The surface that the nanobody covers on its target, a family 1 glycosyl transferase from an unclassified Mesorhizobium, is built mainly from helices and the loops beside them. It is largely nonpolar, with charged side chains set among the aliphatic and aromatic ones. All structures and binding effects described here are predictions, and they may be mistaken.

The target sequence, which may be one domain of the enzyme, is: MLFIGHLGYPPNVDAAGRLARTILPRIRQALPDAKLVLAGRGPEPPVLALGGLPDVELVEDPESVAPLLSGAHLSIVPLRAGGGTRIKILEAMAWGVPVIATPLAAEGLGLVANDEVLLSASDEGLAAMAVQLSIDAGRRARQRVRAHQAVWARFGPQAIRDAIRIGLALESDGDDDQPSPSTP

The starting nanobody is: QVQLQESGGGLVQAGGSLRLSCAASGNLSDLFGTGWYRQAPGKERELVAGILLSFITEYADSVKGRFTISRDNAKNTVYLQMNSLKPEDTAVYYCAVALLGPSGGGKAKPYWGQGTQVTVSS

Here is the predicted structure of the unmutated complex.
């Protein structure tokens, strides 16, 4: 089970603490071999202390997230606030890593719950979903495919061209709301 | 909040090469994508190359095989390596980054650089 983020950022510190002290122990009641990888830059003392817990690995200042994502069975994003959580969800999905998240962490992505992503607002729900994905390889494989398709359909090259074109229109100086010209 | 600085433009002979750089600063935590656009006189600005989520690349058909986009995450810098340049590549080249908006799935807020002139002589 993988969590990646800036480990000095307060929403990520909260998430890491809940993963190691609440969510992982609940998962381990059903899956005694379950492990947690916490990865990121600048771990503060509360996160450093979590690396001392059994079955928790702290990876400080990784050069690349690619090896971590390639080796991950699932990614869990239990954040309750903060920017950049949506990017972590999209990156995991694009790498074919199934995602479990809070509804707030996935807000605004337009993902289909129980198909492209699993969502729960509670630590208990997040733990139950992690167990479900860990024991059901068919479900895990199907969610991986659905999530990857969603990323390409909504956030792939054509979608970025459309988003940039809309953003150019929003930068227009004119009162008429016409599309922004090709120059700034 | 986000600032972009392009460099590397200039005058080059047809068949030559240039490397454009775009250094980004500010809050990049919601960085969804980055890319290079160009605008020739009297024409609309067009996408040249883009990177989504730090690893998904896209190229305009007119530059495929000649241009390469890359990113150095440690320096927050995006590069455009332009090889086998043609006179029709003459344009102002703009760096852009797109950040995810607060409430829009796939909607991005673009930030633009000031542009760097590339001139390819025949």
């Amino acid at each position: 089970m993988l969590f990646i983020g800036h480990l000095g950022y307060p929403p990520n510190v909260d998430a890491a603490g809940r993963l190691a002290r609440t969510i992982l122990p609940r998962i381990r009641q059903a899956l005694p071999d379950a492990k947690l990888v916490l990865a990121g830059r600048g771990p503060e003392p509360p996160v450093l202390a979590l690396g001392g817990l059994p079955d928790v690995e702290l990876v400080e200042d990784p050069e690349s997230v690619a090896p971590l994502l390639s080796g991950a069975h699932l990614s869990i994003v239990p954040l309750r606030a903060g920017g950049g959580t949506r990017i972590k969800i999209l990156e995991a999905m694009a790498w074919g890593v199934p995602v479990i998240a809070t509804p707030l962490a996935a807000e605004g992505l337009g993902l289909v719950a129980n198909d492209e992503v699993l969502l729960s607002a509670s630590d208990e729900g997040l733990a139950a979903m992690a167990v479900q994905l860990s024991i059901d390889a068919g479900r895990r494989a199907r969610q991986r495919v659905r999530a990857h398709q969603a990323v390409w359909a909504r956030f792939g090259p054509q979608a970025i061209r459309d988003a940039i074109r809309i953003g150019l229109a929003l930068e227009s100086d004119g009162d008429d709301d016409q599309p922004s010209p090709s120059t700034p | 909040q986000v600032q972009l600085q392009e460099s590397g433009g200039g005058l080059v002979q047809a068949g030559g090469s240039l490397r454009l750089s775009c250094a980004a600063s500010g809050n990049l935590s919601d960085l969804f994508g980055t890319g290079w656009y160009r605008q020739a006189p009297g024409k609309e600005r067009e996408l040249v190359a883009g990177i989504l989520l730090s690893f998904i690349t896209e190229y305009a058909d007119s530059v495929k095989g000649r241009f390469t986009i890359s990113r150095d995450n440690a320096k927050n810098t995006v590069y455009l390596q332009m090889n086998s340049l043609k006179p029709e590549d003459t344009a102002v080249y703009y760096c852009a980054v797109a950040l995810l908006g607060p409430s829009g799935g796939g909607k991005a807020k673009p930030y633009w650089g000031q542009g760097t002139q590339v001139t390819v002589s025949s």

Numbering runs sequentially along each chain, without an antibody scheme. At the start, the binder's Phe32 in CDR1 lies against the target's Ile87, Leu90, Phe155 and Ile160. CDR2 stretches from the target's Trp95 to Pro157, CDR3 passes Arg86 and Gly108, and the framework rests on Ile164 and Leu168. Each trial applies one or more substitutions to the running best, initially this design, and is compared with it.

The first trial, L52R in CDR2, leaves predicted binding essentially unchanged. Arginine lies against the target's Pro157 and Ile160 as leucine does, although the pose shifts and the binder's Ile56 leaves Pro157. The aliphatic stem of arginine can probably stand in for leucine, while its charge finds no partner. Leu52 is retained.

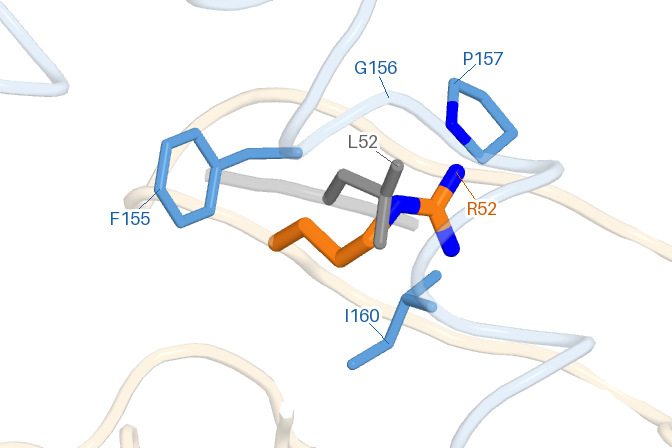
L52R beside the target's Phe155, Gly156, Pro157 and Ile160, with the old side chain gray, the new one orange and target residues blue. Only one of the repeated predictions is pictured each time, with dashes for its possible hydrogen bonds; a bond that most other predictions lack is treated as absent in the text.

With L100W in CDR3, the modelled interaction gets weaker. Leucine rests against the target's Arg86 and Ile87, whereas the tryptophan variant cannot be placed reliably. The indole may be too bulky for this site, and the substitution is discarded.

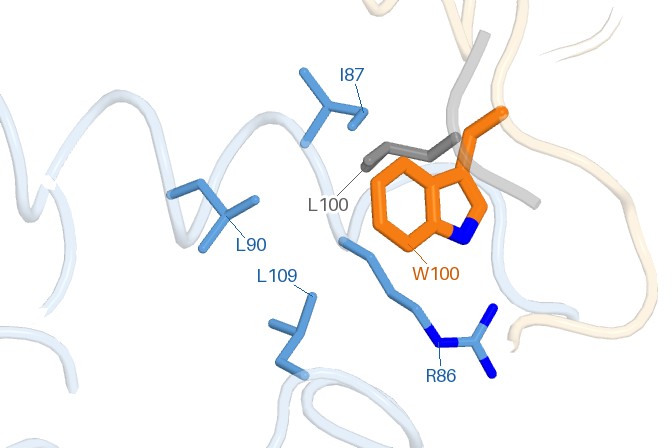
L100W with the target's Arg86, Ile87, Leu90 and Leu109.

I56M in CDR2 makes no appreciable difference to predicted binding. Isoleucine touches the target's Trp152 and Pro157. Methionine is similarly nonpolar and might do likewise, but its pose is too uncertain to tell. Ile56 stays.

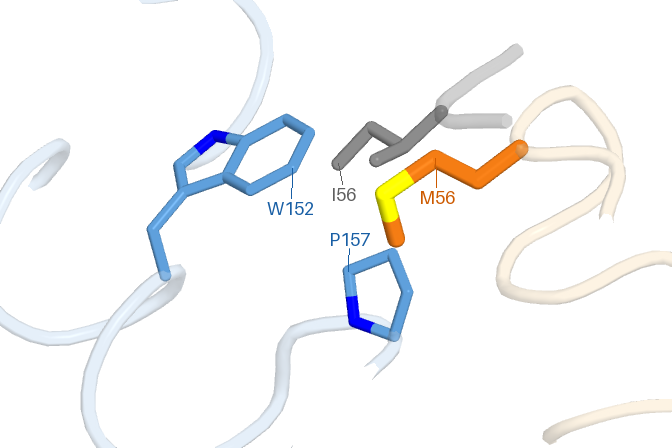
I56M with the target's Trp152 and Pro157.

D30W in CDR1 is expected to reduce affinity. Aspartate forms a salt bridge with the target's Arg86, which a neutral tryptophan cannot reproduce. The variant has no dependable pose, so lost charge and added bulk are both possible causes. Asp30 is kept.

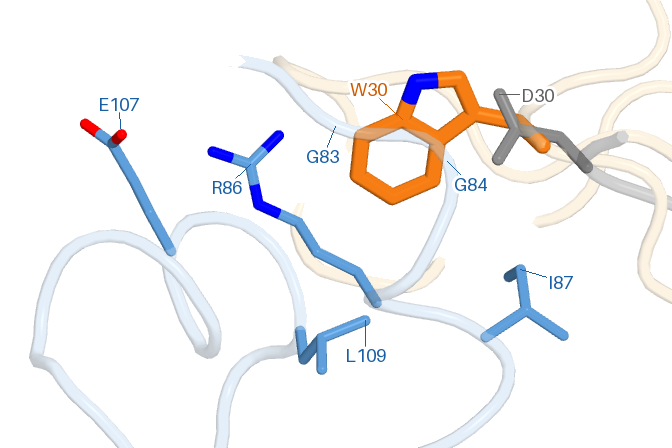
D30W among the target's Gly83, Gly84, Arg86, Ile87, Glu107 and Leu109.

Predicted binding is about the same after E58Q in CDR2. Glutamine keeps the contact with the target's Pro157 but gives up glutamate's salt bridge to Arg161. The pose also moves, taking the binder's Ile56 off Pro157. This salt bridge apparently contributes little as glutamate makes it, and the starting design remains the running best.

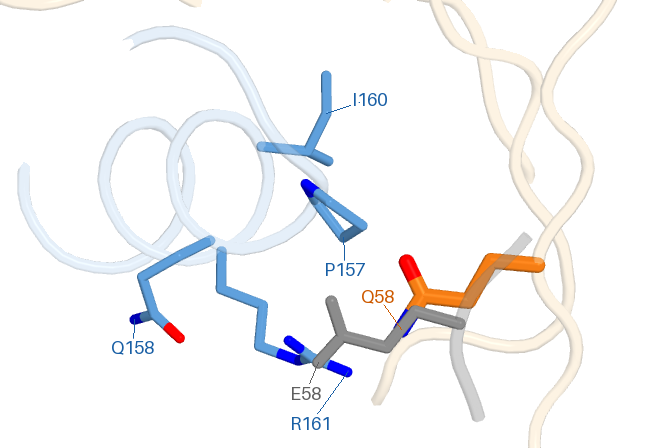
E58Q beside the target's Pro157, Gln158, Ile160 and Arg161.

L31S in CDR1 weakens the modelled interaction. Leucine only grazes the target's Ile87, and the serine variant gives no trustworthy pose, so the contacts do not explain the loss. Leucine may help to support the shape of its own loop, and it is retained.

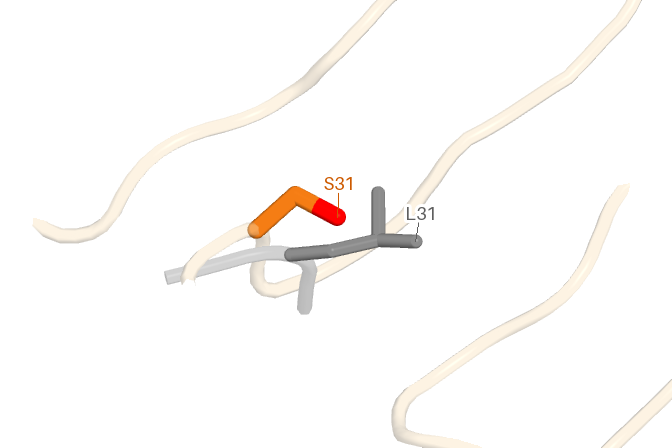
L31S, with no target residue close enough to be drawn.

E58D improves predicted binding. Aspartate preserves both the contact with the target's Pro157 and the salt bridge to Arg161, using a side chain one methylene shorter. The pose shifts, so that the binder's Leu100 reaches the target's Leu90 and Phe155 and its Lys109 pairs with the target's Asp177. Since removing the charge has little effect, the gain plausibly comes from the way the shorter side chain lets the binder settle. This variant becomes the running best.

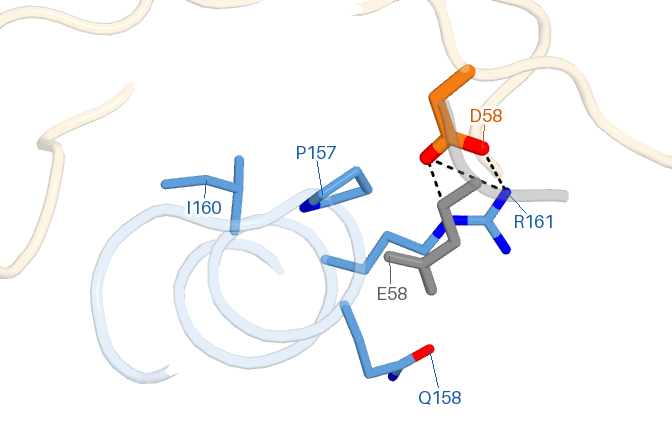
E58D beside the target's Pro157, Gln158, Ile160 and Arg161.

The next trial combines F32W in CDR1 with L53F in CDR2, and the modelled interaction gets much stronger. Trp32 keeps phenylalanine's contacts with the target's Phe155 and Ile160, exchanges Ile87 and Leu90 for Ala159 and Ala163, and hydrogen-bonds to the backbone of Phe155. Where Leu53 meets only the target's Leu90 and Glu91, Phe53 also covers Ile87, Ala94 and Val151.

Nearby, the binder's Ser54 gains a backbone hydrogen bond to Glu91, its Phe55 reaches Ala94, and its Ala98 reaches Ile160. The recently acquired contacts with the target's Leu90 and Asp177, made by Leu100 and Lys109, are lost. The larger rings appear to share the nonpolar surface more fully, although this trial cannot divide the credit between them. Both are carried forward.

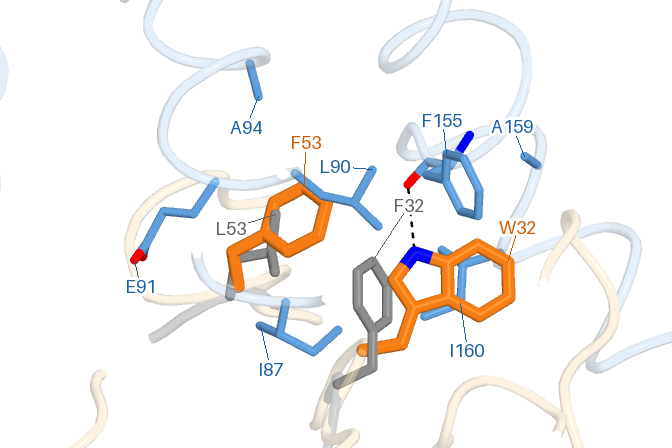
F32W and L53F with the target's Ile87, Leu90, Glu91, Ala94, Phe155, Ala159 and Ile160.

Predicted binding is reduced by W32I. Isoleucine touches only the target's Phe155, and it lacks the indole NH needed for the hydrogen bond. In the shifted pose, the binder's Phe55 gains the target's Val65, Ala66 and Leu69, but its Leu52 leaves Pro157 and Ile160 and its Leu47 leaves Arg161. Tryptophan seems to hold the neighbouring parts of the binder in place, and it stays.

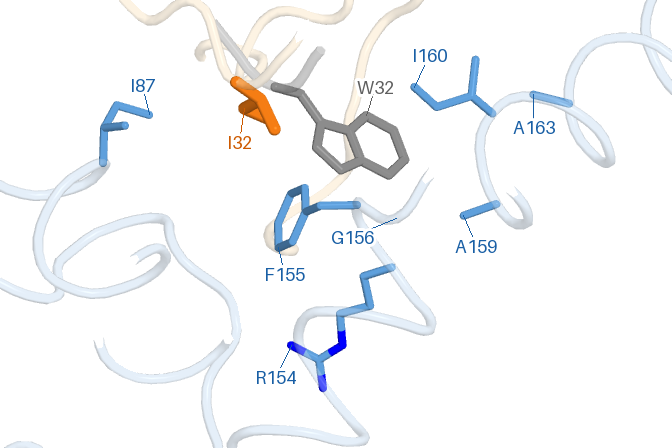
W32I with the target's Ile87, Arg154, Phe155, Gly156, Ala159, Ile160 and Ala163.

G105R in CDR3 is expected to have little effect on affinity. Glycine lies at the fringe of the target's Arg154 and Phe155, and arginine merely brushes its Gly108, while the binder's Ala108 picks up a contact with Ala163. The long side chain is probably tolerated because it is so little involved in the interface. It is not adopted.

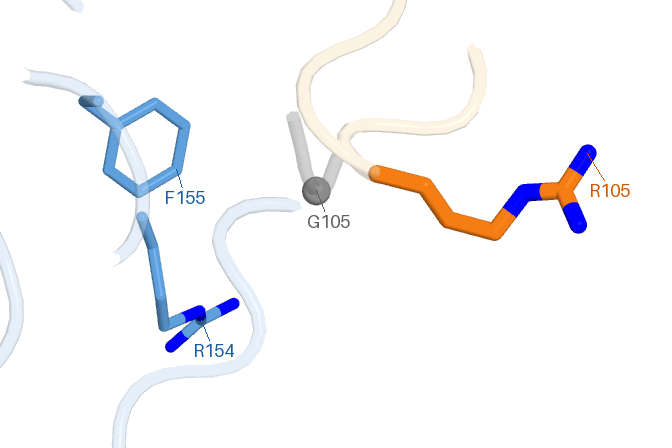
G105R near the target's Arg154 and Phe155.

With L52S, predicted binding is sharply reduced. Leucine in the running best covers the target's Gly156, Pro157 and Ile160, and with serine no reliable pose emerges. Together with the earlier tolerance of arginine, this suggests that the site needs a side chain with enough hydrocarbon to cover it, which serine lacks. The substitution is rejected.

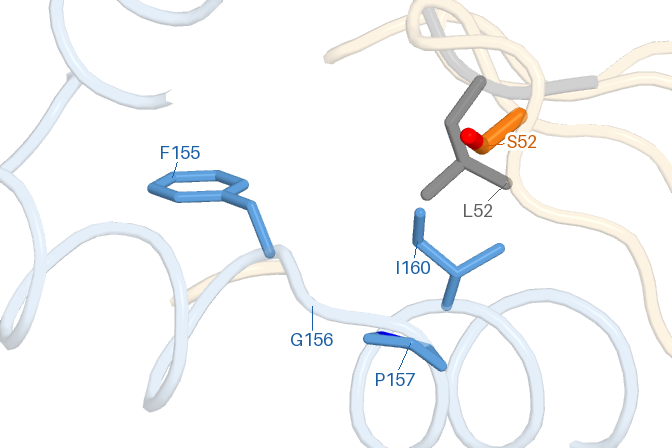
L52S beside the target's Phe155, Gly156, Pro157 and Ile160.

Pairing G33S in CDR1 with S103N in CDR3 makes the modelled interaction far weaker. Ser33 presses against the target's Ile160, which glycine scarcely meets, while position 103 stays in marginal contact with the target's Gly108. The pose shifts, and although the binder's Leu52 gains Phe155, Trp32 loses its hydrogen bond and its contacts with Ala159 and Ala163. Crowding beside the tryptophan is a plausible cause, but the substitutions are not tested separately. Neither is kept.

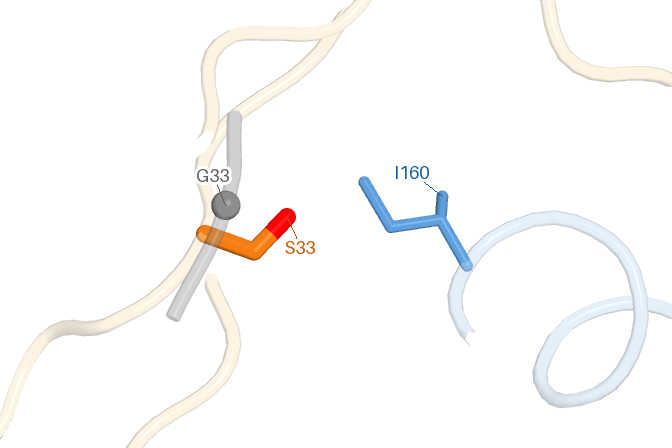
G33S next to the target's Ile160.

The reversion W32F is expected to reduce affinity greatly. Phenylalanine touches the target's Ile87, Phe155 and Ile160, but it neither reaches Ala159 and Ala163 nor bonds to the Phe155 backbone, and the binder's Ala98 loses Ile160. Because Phe53 is still present, this trial isolates the importance of Trp32, which is retained. Neither phenylalanine nor isoleucine can replace it, pointing to the indole's combination of breadth and a hydrogen-bond donor.

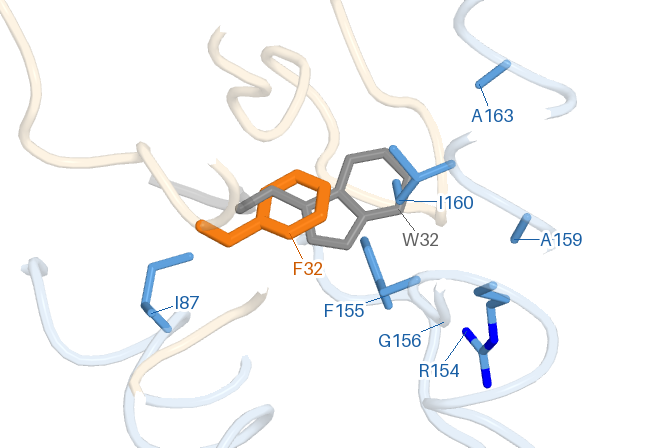
W32F with the target's Ile87, Arg154, Phe155, Gly156, Ala159, Ile160 and Ala163.

F55L in CDR2 leaves the modelled interaction about as strong as before. Like phenylalanine, leucine lies against the target's Glu91 and Trp95. It trades Ala94 for Val65 and Ala66 and makes a backbone hydrogen bond to Glu91. This patch seems to accept either nonpolar shape, and Phe55 remains.

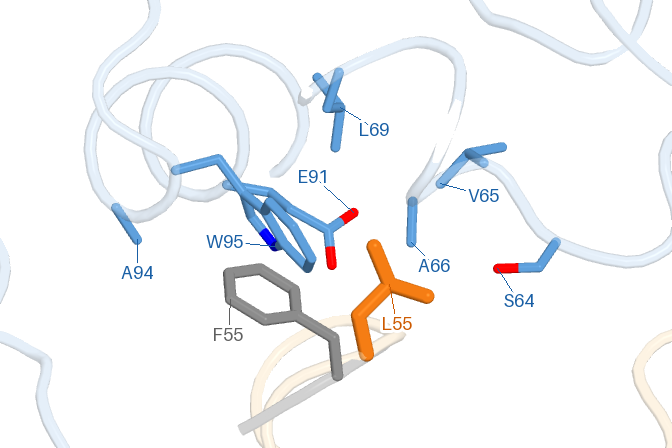
F55L with the target's Ser64, Val65, Ala66, Leu69, Glu91, Ala94 and Trp95.

After P102A in CDR3, predicted binding is effectively unchanged. Proline makes only slight contact with the target's Arg86 in this comparison, and alanine has no persistent partner. The ring therefore seems to add little, and the running best is not replaced.

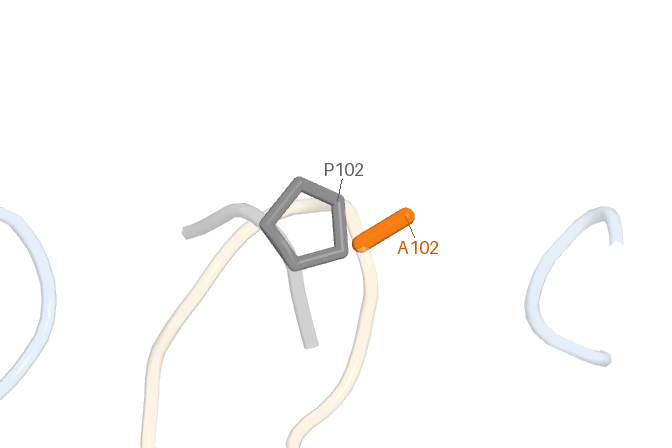
P102A, with the old binder laid onto the new pose and no target residue close enough to be drawn.

L52I is expected to enhance affinity. Isoleucine covers the same target residues as leucine, Gly156, Pro157 and Ile160, and the binder's Tyr59 gains a backbone hydrogen bond to Arg161. Branching closer to the backbone may seat CDR2 more favorably while preserving the hydrocarbon cover, though the contacts at position 52 do not themselves explain the gain. The substitution joins the running best.

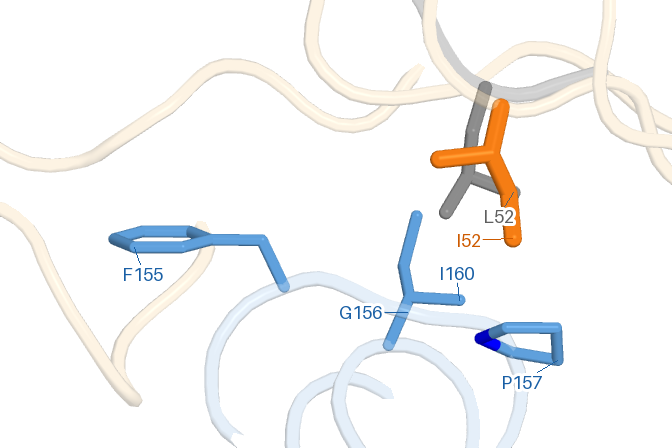
L52I beside the target's Phe155, Gly156, Pro157 and Ile160.

S29D in CDR1 together with P102S in CDR3 brings no clear change in predicted binding. Asp29 rests against the target's Gly84, whereas serine only skims Gly84 and Ile87. Here Pro102 makes a backbone hydrogen bond to the target's Arg86, which fades to a faint contact with Ser102. The effects may each be small or may cancel, and neither substitution is carried forward.

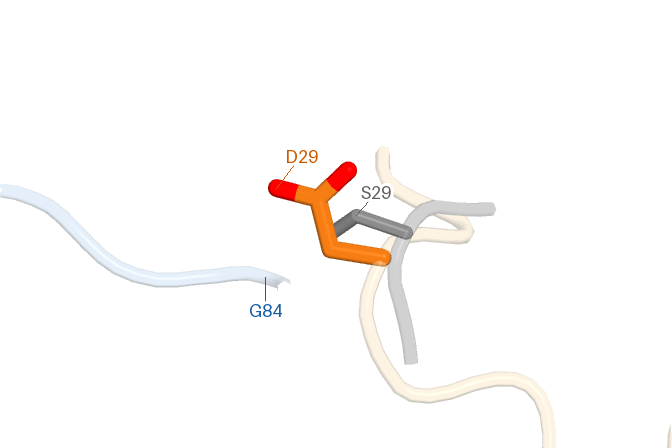
S29D next to the target's Gly84.

The best design overall carries F32W, L52I, L53F and E58D. Its predicted binding is greatly improved over the start, and its interface is modelled with moderate confidence.

Its sequence is: QVQLQESGGGLVQAGGSLRLSCAASGNLSDLWGTGWYRQAPGKERELVAGIIFSFITDYADSVKGRFTISRDNAKNTVYLQMNSLKPEDTAVYYCAVALLGPSGGGKAKPYWGQGTQVTVSS

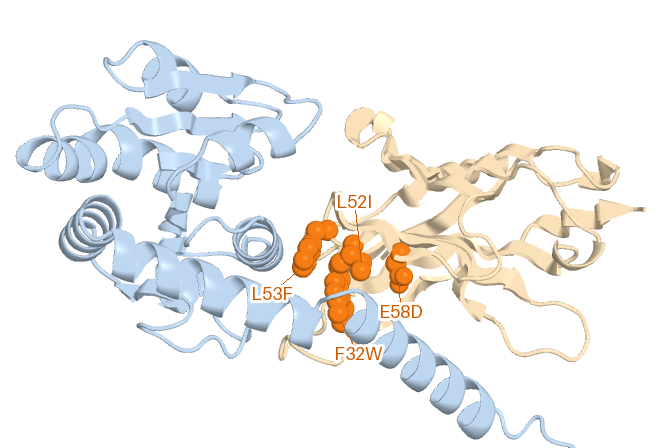
The whole final complex, with the target pale blue, the binder pale orange and the side chains that differ from the start as orange spheres.

On this target, the predictions favor close nonpolar cover of the surface around Ile87, Phe155 and Ile160, supported by well-placed polar contacts. The clearest preference is for tryptophan at binder position 32, where it spans the target's Phe155 to Ala163 and bonds to the backbone. Position 52 needs a substantial aliphatic side chain over the target's Pro157 and Ile160, with isoleucine the best of those tried. Phenylalanine at 53 fits against the target's helical stretch from Ile87 to Ala94, although its separate contribution is untested. Aspartates at 30 and 58 complement the target's Arg86 and Arg161, and leucine is preferred to the replacements tried at 31 and 100.

Binder positions 55, 56, 102 and 105 tolerate the substitutions tried without a predicted gain. The changes to avoid are a smaller side chain at 32, serine at 31 or 52, tryptophan at 30 or 100, and the pairing of G33S with S103N, which is modelled to dislodge the central tryptophan.